A minibinder against a tsetse fly chromo domain

A leucine on one of the target's strands lay against the binder's second helix, offering both a hydrophobic side chain and a backbone open to hydrogen bonding. The target was a chromo domain-containing protein from Glossina morsitans morsitans, and the binder had 67 residues. All structures and binding outcomes described here were computed, not measured.

Target sequence: MDNKGGDEKDNKKSMGFDRGLEPSKILGAADFSGELMFIIKWKGCDEVDLVPAKEANIKCPQLVIQFYEKRLICHAPDDDKNTDGNENSAN

Starting binder: SRERERVYRRLYRKYRRPYDRLARNGSRSLRERYGEEKAEELIAILRENLELEMEIELRQALEAYEN

Modelled complex:
Amino acid sequence: MDNKGGDEKDNKKSMGFDRGLEPSKILGAADFSGELMFIIKWKGCDEVDLVPAKEANIKCPQLVIQFYEKRLICHAPDDDKNTDGNENSAN
Amino acid sequence: SRERERVYRRLYRKYRRPYDRLARNGSRSLRERYGEEKAEELIAILRENLELEMEIELRQALEAYEN
């Protein structure tokens, strides 16, 4: 009988959160077949994986928030408060 | 200025080594898992993220330098 059937030590690679590792950092985002995916680096591992945003939002929300904050670093100048000097720029 | 360029080179070195490690060790694994074309796309995204982080840190360093 085949003990541990399918576990032939076939080196089937675990990916994503199936690695059992803690995520270290989100390095980017990509569209994969129409779905938003994050590129995640793992602690103790030199590899990165694509992980669905739906899963990352639940399992490592702090990293997701930090990633978005970096990209949203205050770009919102006050449109209403464009400087009078620029508009008048003449002297 | 020479200081701006020196800061830029230091930051480039700081971020380049982790990128090179990912590109060297991860590109084969990415190709096996996602295919060659997607793997190249992912590596380009990683480089773009590196460059963004470098630019943010450079801007912060230059503000501190000028003040």

That leucine, target Leu27, formed a hydrophobic surface with Ala30, Phe32, Ile39, Val48 and Leu50. Target Asp46, Glu47 and Asp49 lay toward the binder's first helix, and target Lys25, Lys70 and Arg71 toward its second. Each trial changed the reference, meaning the best design so far, and was compared with it.

In trial 1, the binder was altered by Ile45 to Val, and its predicted grip stayed about the same. In the second helix, isoleucine had packed on target Ala30 and Ile39, while the shorter valine reached only Ile39. The missing methyl group apparently mattered little, and the starting design remained the reference.

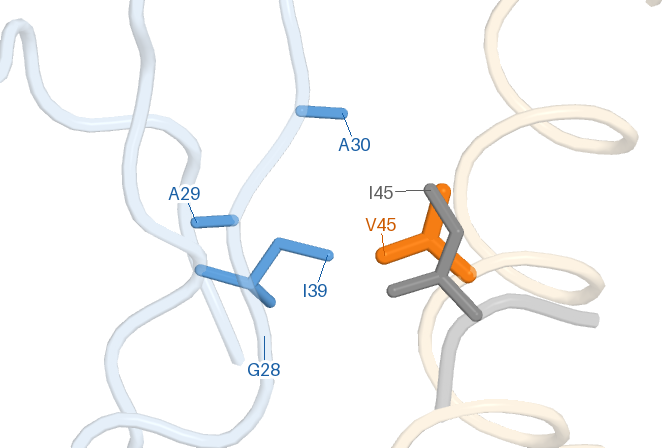
Ile45 to Val near target Ala30 and Ile39, with the old side chain gray, the new one orange and target residues blue. Dashes in these pictures mark polar contacts in a single prediction; the discussion ignores those that don't recur across predictions.

Trial 2 examined Arg33 to Asp with Leu42 to Met, and predicted binding was on a par with the reference. Arg33, in the first helix, had formed salt bridges with target Glu47 and Asp49 but sat near Arg19. Aspartate paired with target Lys13 instead, while facing the like charge of Glu47. Met42 kept leucine's contacts with target Ile39 and Leu50 and added Phe32. Gains and losses may have cancelled, and neither change was kept.

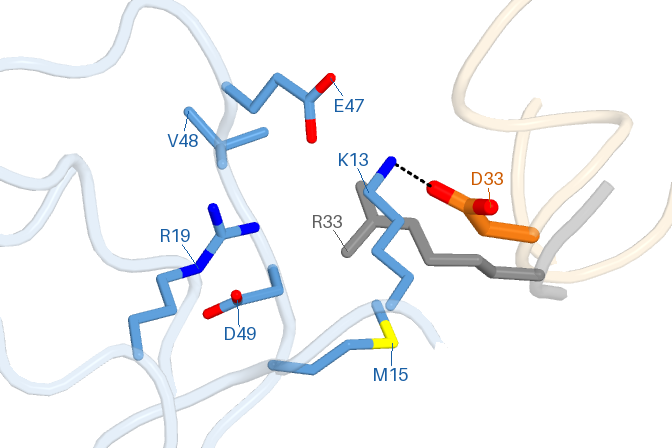
Arg33 to Asp among target Lys13, Arg19, Glu47 and Asp49.

For trial 3, Tyr34 to Ile with Leu46 to Tyr, the predicted outcome was a large loss of affinity. Tyr34 had packed on target Phe32 and Leu50 and hydrogen bonded to the Leu50 backbone, which isoleucine's side chain cannot do. Leu46 had rested on target Leu27 and Ile39, where a ring might be too bulky. The variant could not be placed reliably, so both explanations were tentative.

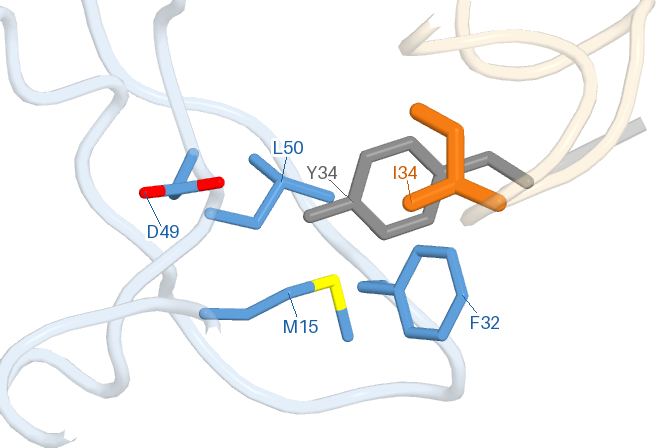
Tyr34 to Ile, overlaid on the reference pose, near target Phe32 and Leu50.

The trial 4 mutant, Asn25 to Gln with Tyr34 to Glu, showed diminished binding in the model. The longer Gln25 packed on target Asp46, but Glu34 found no stable partner to replace tyrosine's. The binder shifted, and its Arg33 lost the bonds to target Asp49 and the Val48 backbone.

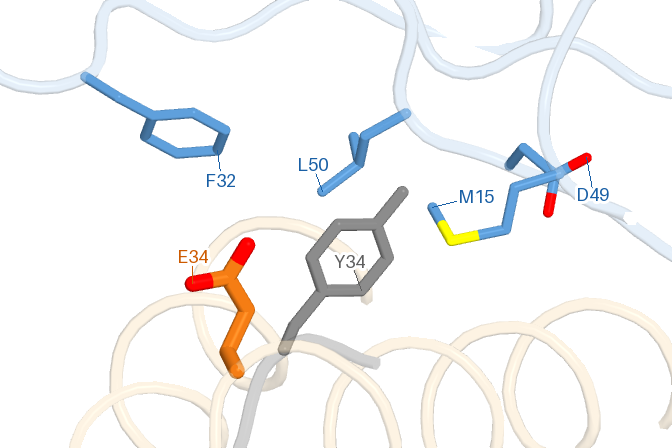
Tyr34 to Glu near target Phe32, Asp49 and Leu50.

In trial 5, Tyr34 to Glu with Leu52 to Phe tightened the predicted grip. Glu34 only grazed target Leu50. Farther along the second helix, however, Leu52 had touched just target Arg71, whereas phenylalanine spread across Lys70, Arg71 and Cys74. Long basic side chains offer hydrocarbon stems on which a ring can lie. That made Phe52 the likelier source of the gain, though it was not tested alone. Both changes entered the reference.

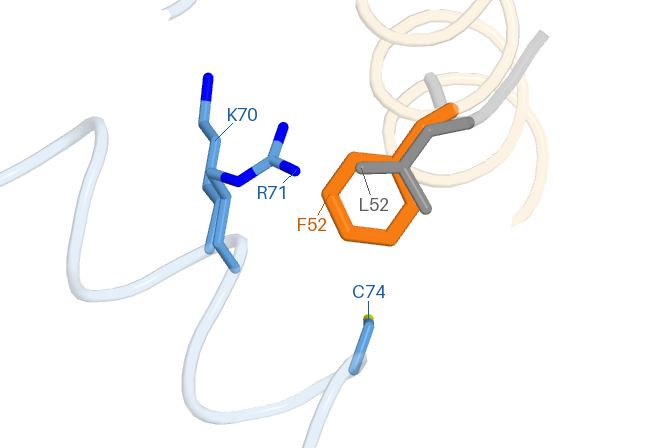
Leu52 to Phe beside target Lys70, Arg71 and Cys74.

Trial 6 tested Ser29 to Met, and the computed result was weaker binding. Serine, in the first helix, had packed on target Glu47 and hydrogen bonded to the backbone of Val48. Methionine kept the packing but lost the bond, suggesting that a small hydroxyl suited this strand edge better than extra hydrophobic bulk.

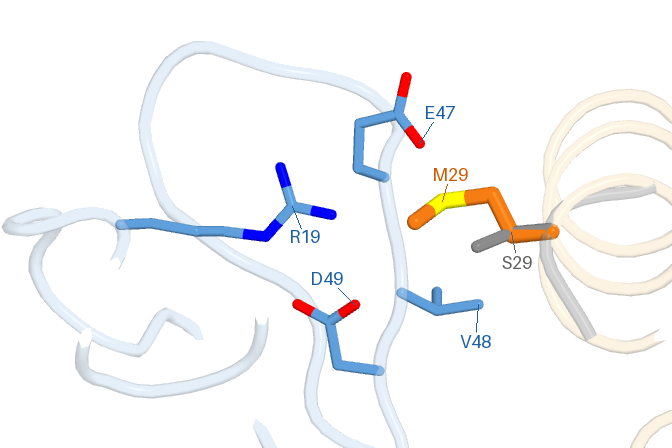
Ser29 to Met near target Glu47 and Val48, with the earlier binder overlaid on the variant's pose.

For trial 7, Glu34 to Asp with Leu46 to Val, predicted affinity fell sharply. Asp34 lost even glutamate's faint contact with target Leu50, while Val46 still touched target Leu27 and Ile39. These small differences did not explain so large a drop, although valine is shorter than leucine and less favorable in a helix.

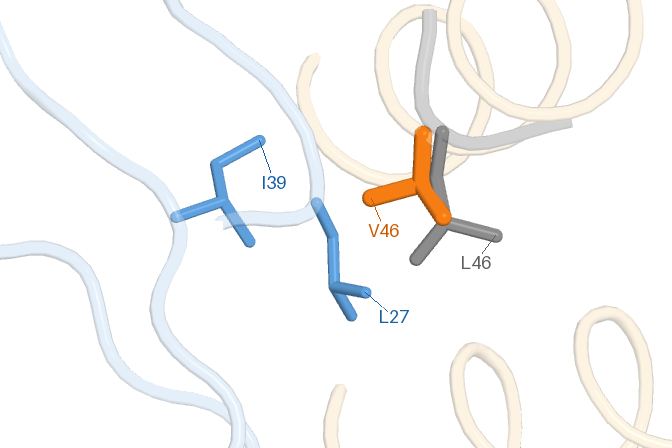
Leu46 to Val beside target Leu27 and Ile39.

The trial 8 mutant carried Leu30 to Phe, Leu42 to Arg and Leu50 to Ala, and its modelled binding was greatly diminished. The three leucines had respectively packed on target Val48, packed on target Phe32 and Leu50, and brushed target Leu27. No dependable pose emerged. A charge at position 42, facing a hydrophobic surface, was a plausible cause, but could not be separated from the other changes.

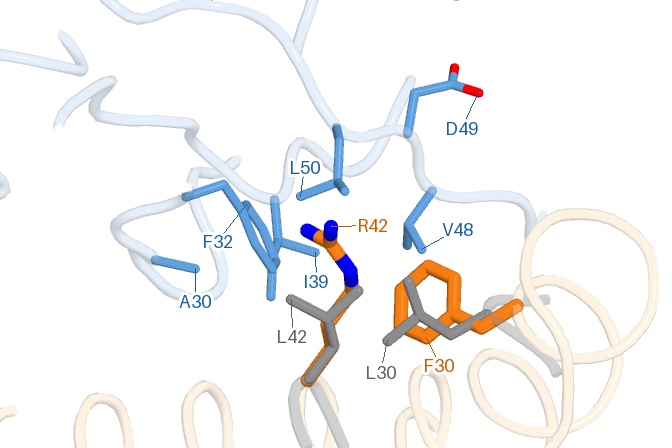
Leu42 to Arg and Leu30 to Phe, overlaid on the reference pose, near target Phe32, Val48 and Leu50.

In trial 9, Leu42 to Thr alone greatly loosened the predicted grip. Leucine had lain on target Phe32 and Leu50, and with threonine the binder had no convincing placement. Threonine is polar and branches at the beta carbon, next to the backbone, so it may have suited neither that surface nor the helix.

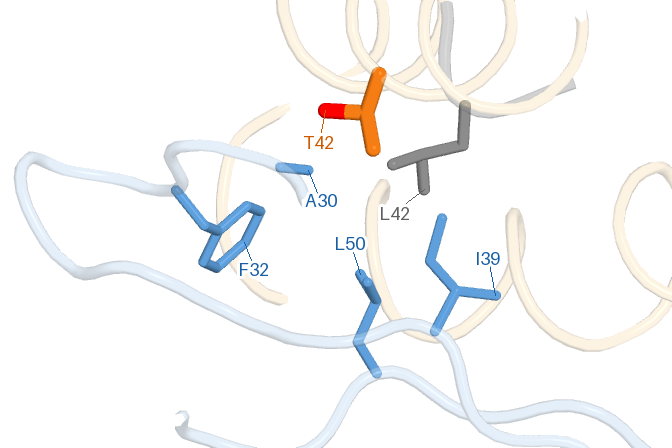
Leu42 to Thr near target Phe32, Ile39 and Leu50.

Trial 10 examined Leu46 to Met, and the result was a predicted gain over the reference. Methionine kept the contact with target Leu27 but gave up Ile39. Elsewhere, binder Leu22 reached target Lys25 and binder Phe52 reached target His75. The flexible, unbranched side chain may have let the helices settle better. Met46 was carried forward.

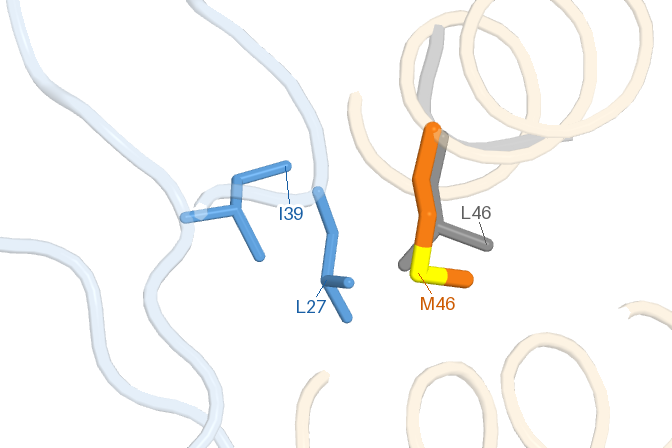
Leu46 to Met beside target Leu27 and Ile39, with the earlier binder overlaid on the variant's pose.

For trial 11, which combined Arg33 to Asn, Glu34 to Tyr and Ile56 to Met, the predicted outcome was higher affinity. Asn33 gave up the salt bridge to target Asp49, but escaped the like charge of Arg19 and hydrogen bonded to the Val48 backbone. The restored Tyr34 packed on target Met15, Asp49 and Leu50 and regained its bond to the Leu50 backbone. Met56 added target Lys70 to isoleucine's contact with Cys74. Any of these could have helped, and all three entered the reference.

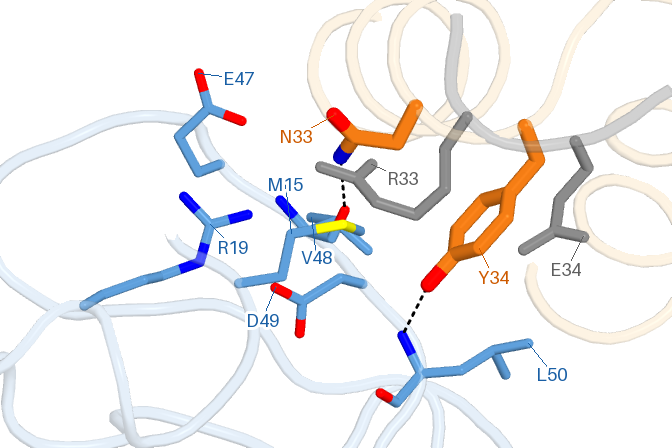
Arg33 to Asn and Glu34 to Tyr near target Met15, Arg19, Val48, Asp49 and Leu50.

The trial 12 mutant, Ser29 to Phe with Asn33 to Arg, bound far more weakly in the prediction. Phe29 still packed on target Glu47 and Val48 but lost serine's hydrogen bonds to both. Arg33 again sat near target Arg19, now without a salt bridge. Neither position bonded to the Val48 backbone any longer, a likely reason for the loss.

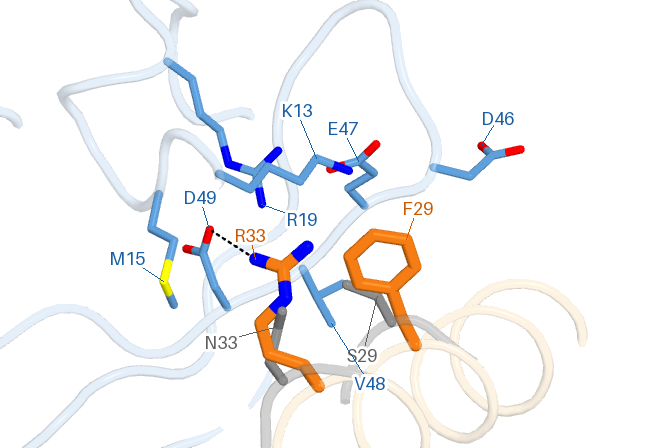
Asn33 to Arg and Ser29 to Phe near target Arg19, Glu47 and Val48.

In trial 13, Asn25 to Pro with Leu30 to Gln loosened the modelled grip considerably. Pro25 lost asparagine's contact with target Asp46, and the polar Gln30 only skimmed target Val48, where leucine had packed. The pose shifted and binder Ser29 lost its bond to the Val48 backbone. Proline may also have distorted the first helix.

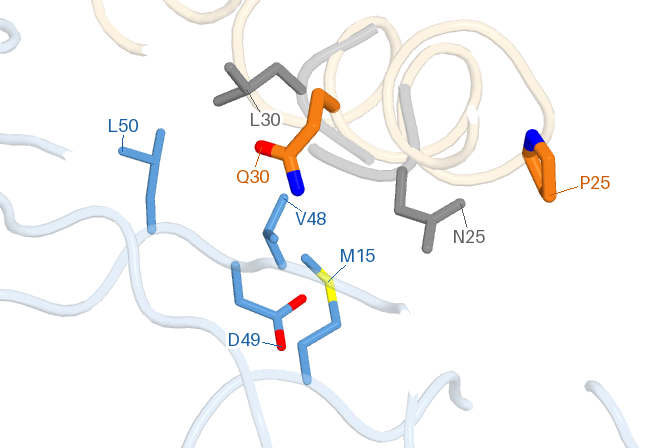
Leu30 to Gln and Asn25 to Pro, with target Val48 and Leu50 drawn and the earlier binder overlaid on the variant's pose.

Trial 14 tested Leu42 to Ile, and predicted binding fell far below the reference. Isoleucine kept target Leu50 but traded Phe32 for Ile39, and binder Ser29 lost its bond to the target's Val48 backbone. Since isoleucine matches leucine in size and is also hydrophobic, the result pointed to shape, particularly the beta branch it shares with threonine.

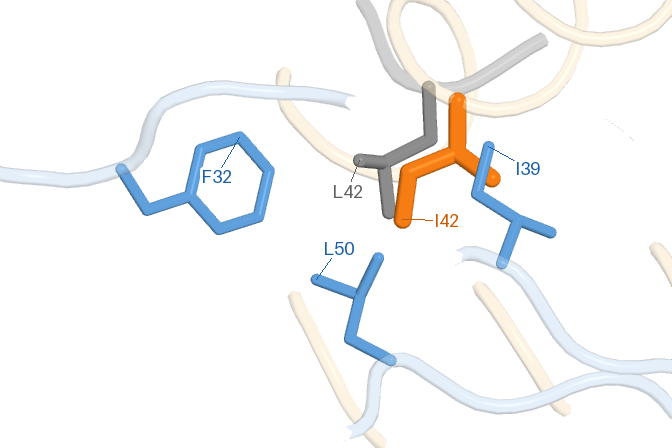
Leu42 to Ile among target Phe32, Ile39 and Leu50.

For trial 15, Asn49 to Leu with Glu53 to Tyr, the prediction was a large loss of affinity. Asn49 had hydrogen bonded to the backbone of target Leu27 and to Arg71, while packing on Leu27, Gly28 and Phe67. Glu53 had formed salt bridges with target Lys25 and Lys70. The replacements removed both the amide and the charge, and the variant's position on the target was too uncertain to assign contacts.

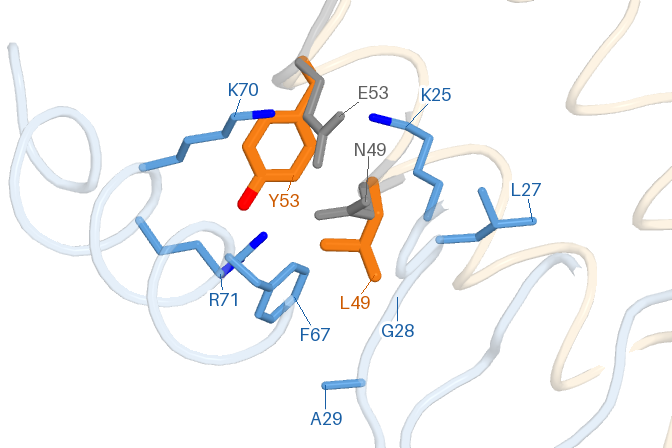
Asn49 to Leu and Glu53 to Tyr, overlaid on the reference pose, near target Lys25, Leu27, Lys70 and Arg71.

The trial 16 mutant, Ser29 to Lys with Met46 to Leu, had much weaker computed binding. Lys29 formed a salt bridge with target Glu47, but approached Arg19 and lost the bond to the Val48 backbone. Leu46 regained target Ile39, and the pose shifted. Each position had already fared worse without its serine or methionine, so both changes probably contributed.

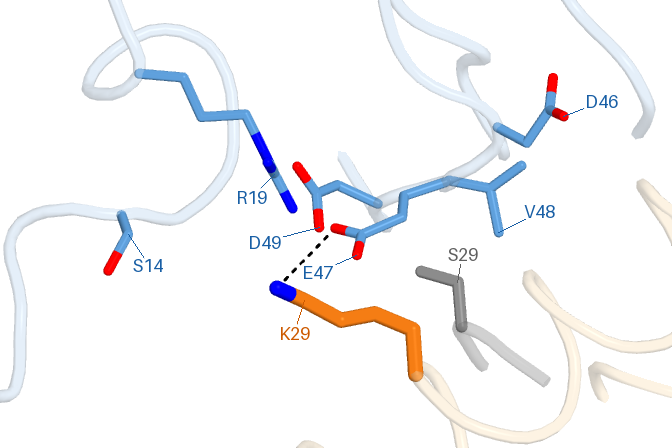
Ser29 to Lys near target Arg19, Glu47 and Val48.

In trial 17, Leu22 to Glu with Ile45 to Val loosened the predicted grip. Leucine had packed on target Lys25 and Leu27. Glutamate still touched Leu27 and formed salt bridges with target Lys25 and Lys41, but binder Glu53 lost its bridge to target Lys70. Val45 kept target Ala30 and Ile39 and had been neutral earlier, which suggested that the charge beside Leu27 was the costlier change.

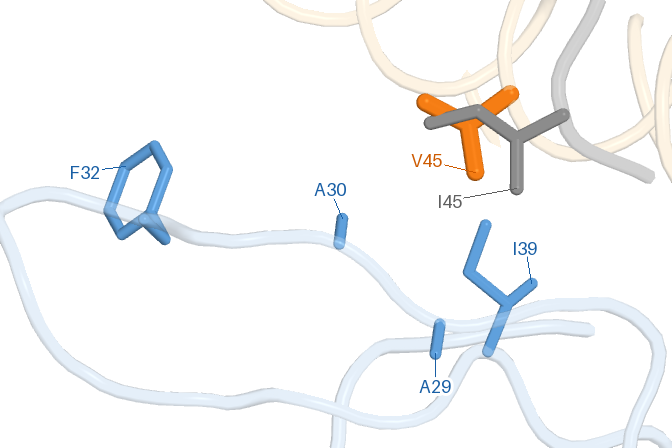
Ile45 to Val near target Ala30 and Ile39.

Trial 18 examined Leu42 to Gly, and predicted binding was about level with the reference, which stayed unchanged. Glycine made only faint contact with target Phe32 and Ile39, but binder Leu30 and Lys38 picked up target Leu50 and Phe32, the surfaces leucine had covered. Neighbors could apparently make up for a missing side chain here more easily than accommodate a badly shaped one.

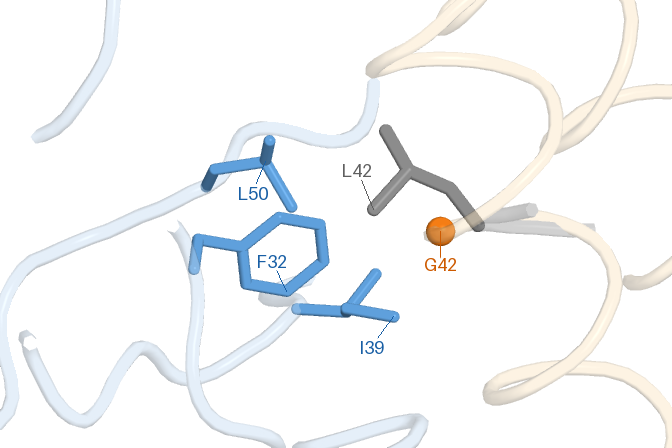
Leu42 to Gly near target Phe32, Ile39 and Leu50.

The best design overall came from trial 11. It differed from the start by Arg33 to Asn, Leu46 to Met, Leu52 to Phe and Ile56 to Met, with Tyr34 restored. It was predicted to bind far better than the starting binder, through a confidently modelled interface.

Final binder: SRERERVYRRLYRKYRRPYDRLARNGSRSLRENYGEEKAEELIAIMRENLEFEMEMELRQALEAYEN

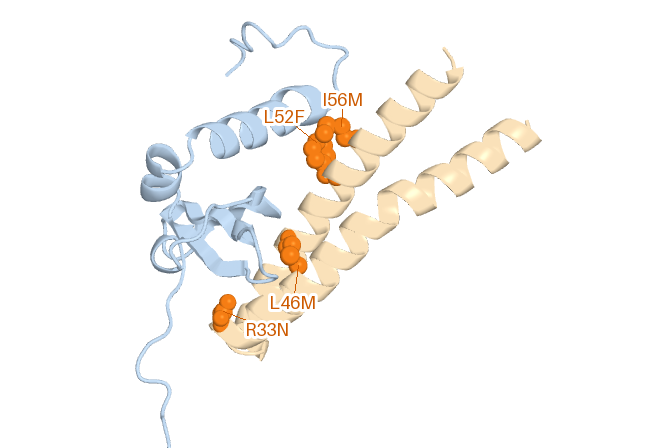
The final complex, with the target pale blue, the binder pale orange and side chains that differ from the start as orange spheres.

The predictions favored a binder that hydrogen bonded to the target's exposed backbone. Ser29 and Asn33 did so at target Val48, Tyr34 at target Leu50 and Asn49 at target Leu27. Every larger replacement for Ser29 appeared in a weaker design, whereas Tyr34 could be lost in a design that still improved.

On the hydrophobic surface, the predictions favored methionine at binder position 46 against target Leu27, with leucines retained at 22 and 30 and either isoleucine or valine at 45. Position 42 accepted leucine, glycine and, in a paired change, methionine. At the target's helix, the favored combination was Phe52 and Met56 lying across Lys70 and Cys74, with Glu53 pairing with target Lys25 and Lys70.

The changes to avoid, on these predictions, were beta-branched residues at position 42, bulk at 29, and removal of the Asn49 and Glu53 pair. New salt bridges from positions 22, 29 or 33 never came with a predicted gain, so side-chain shape and backbone hydrogen bonds appeared to be better guides than added charge.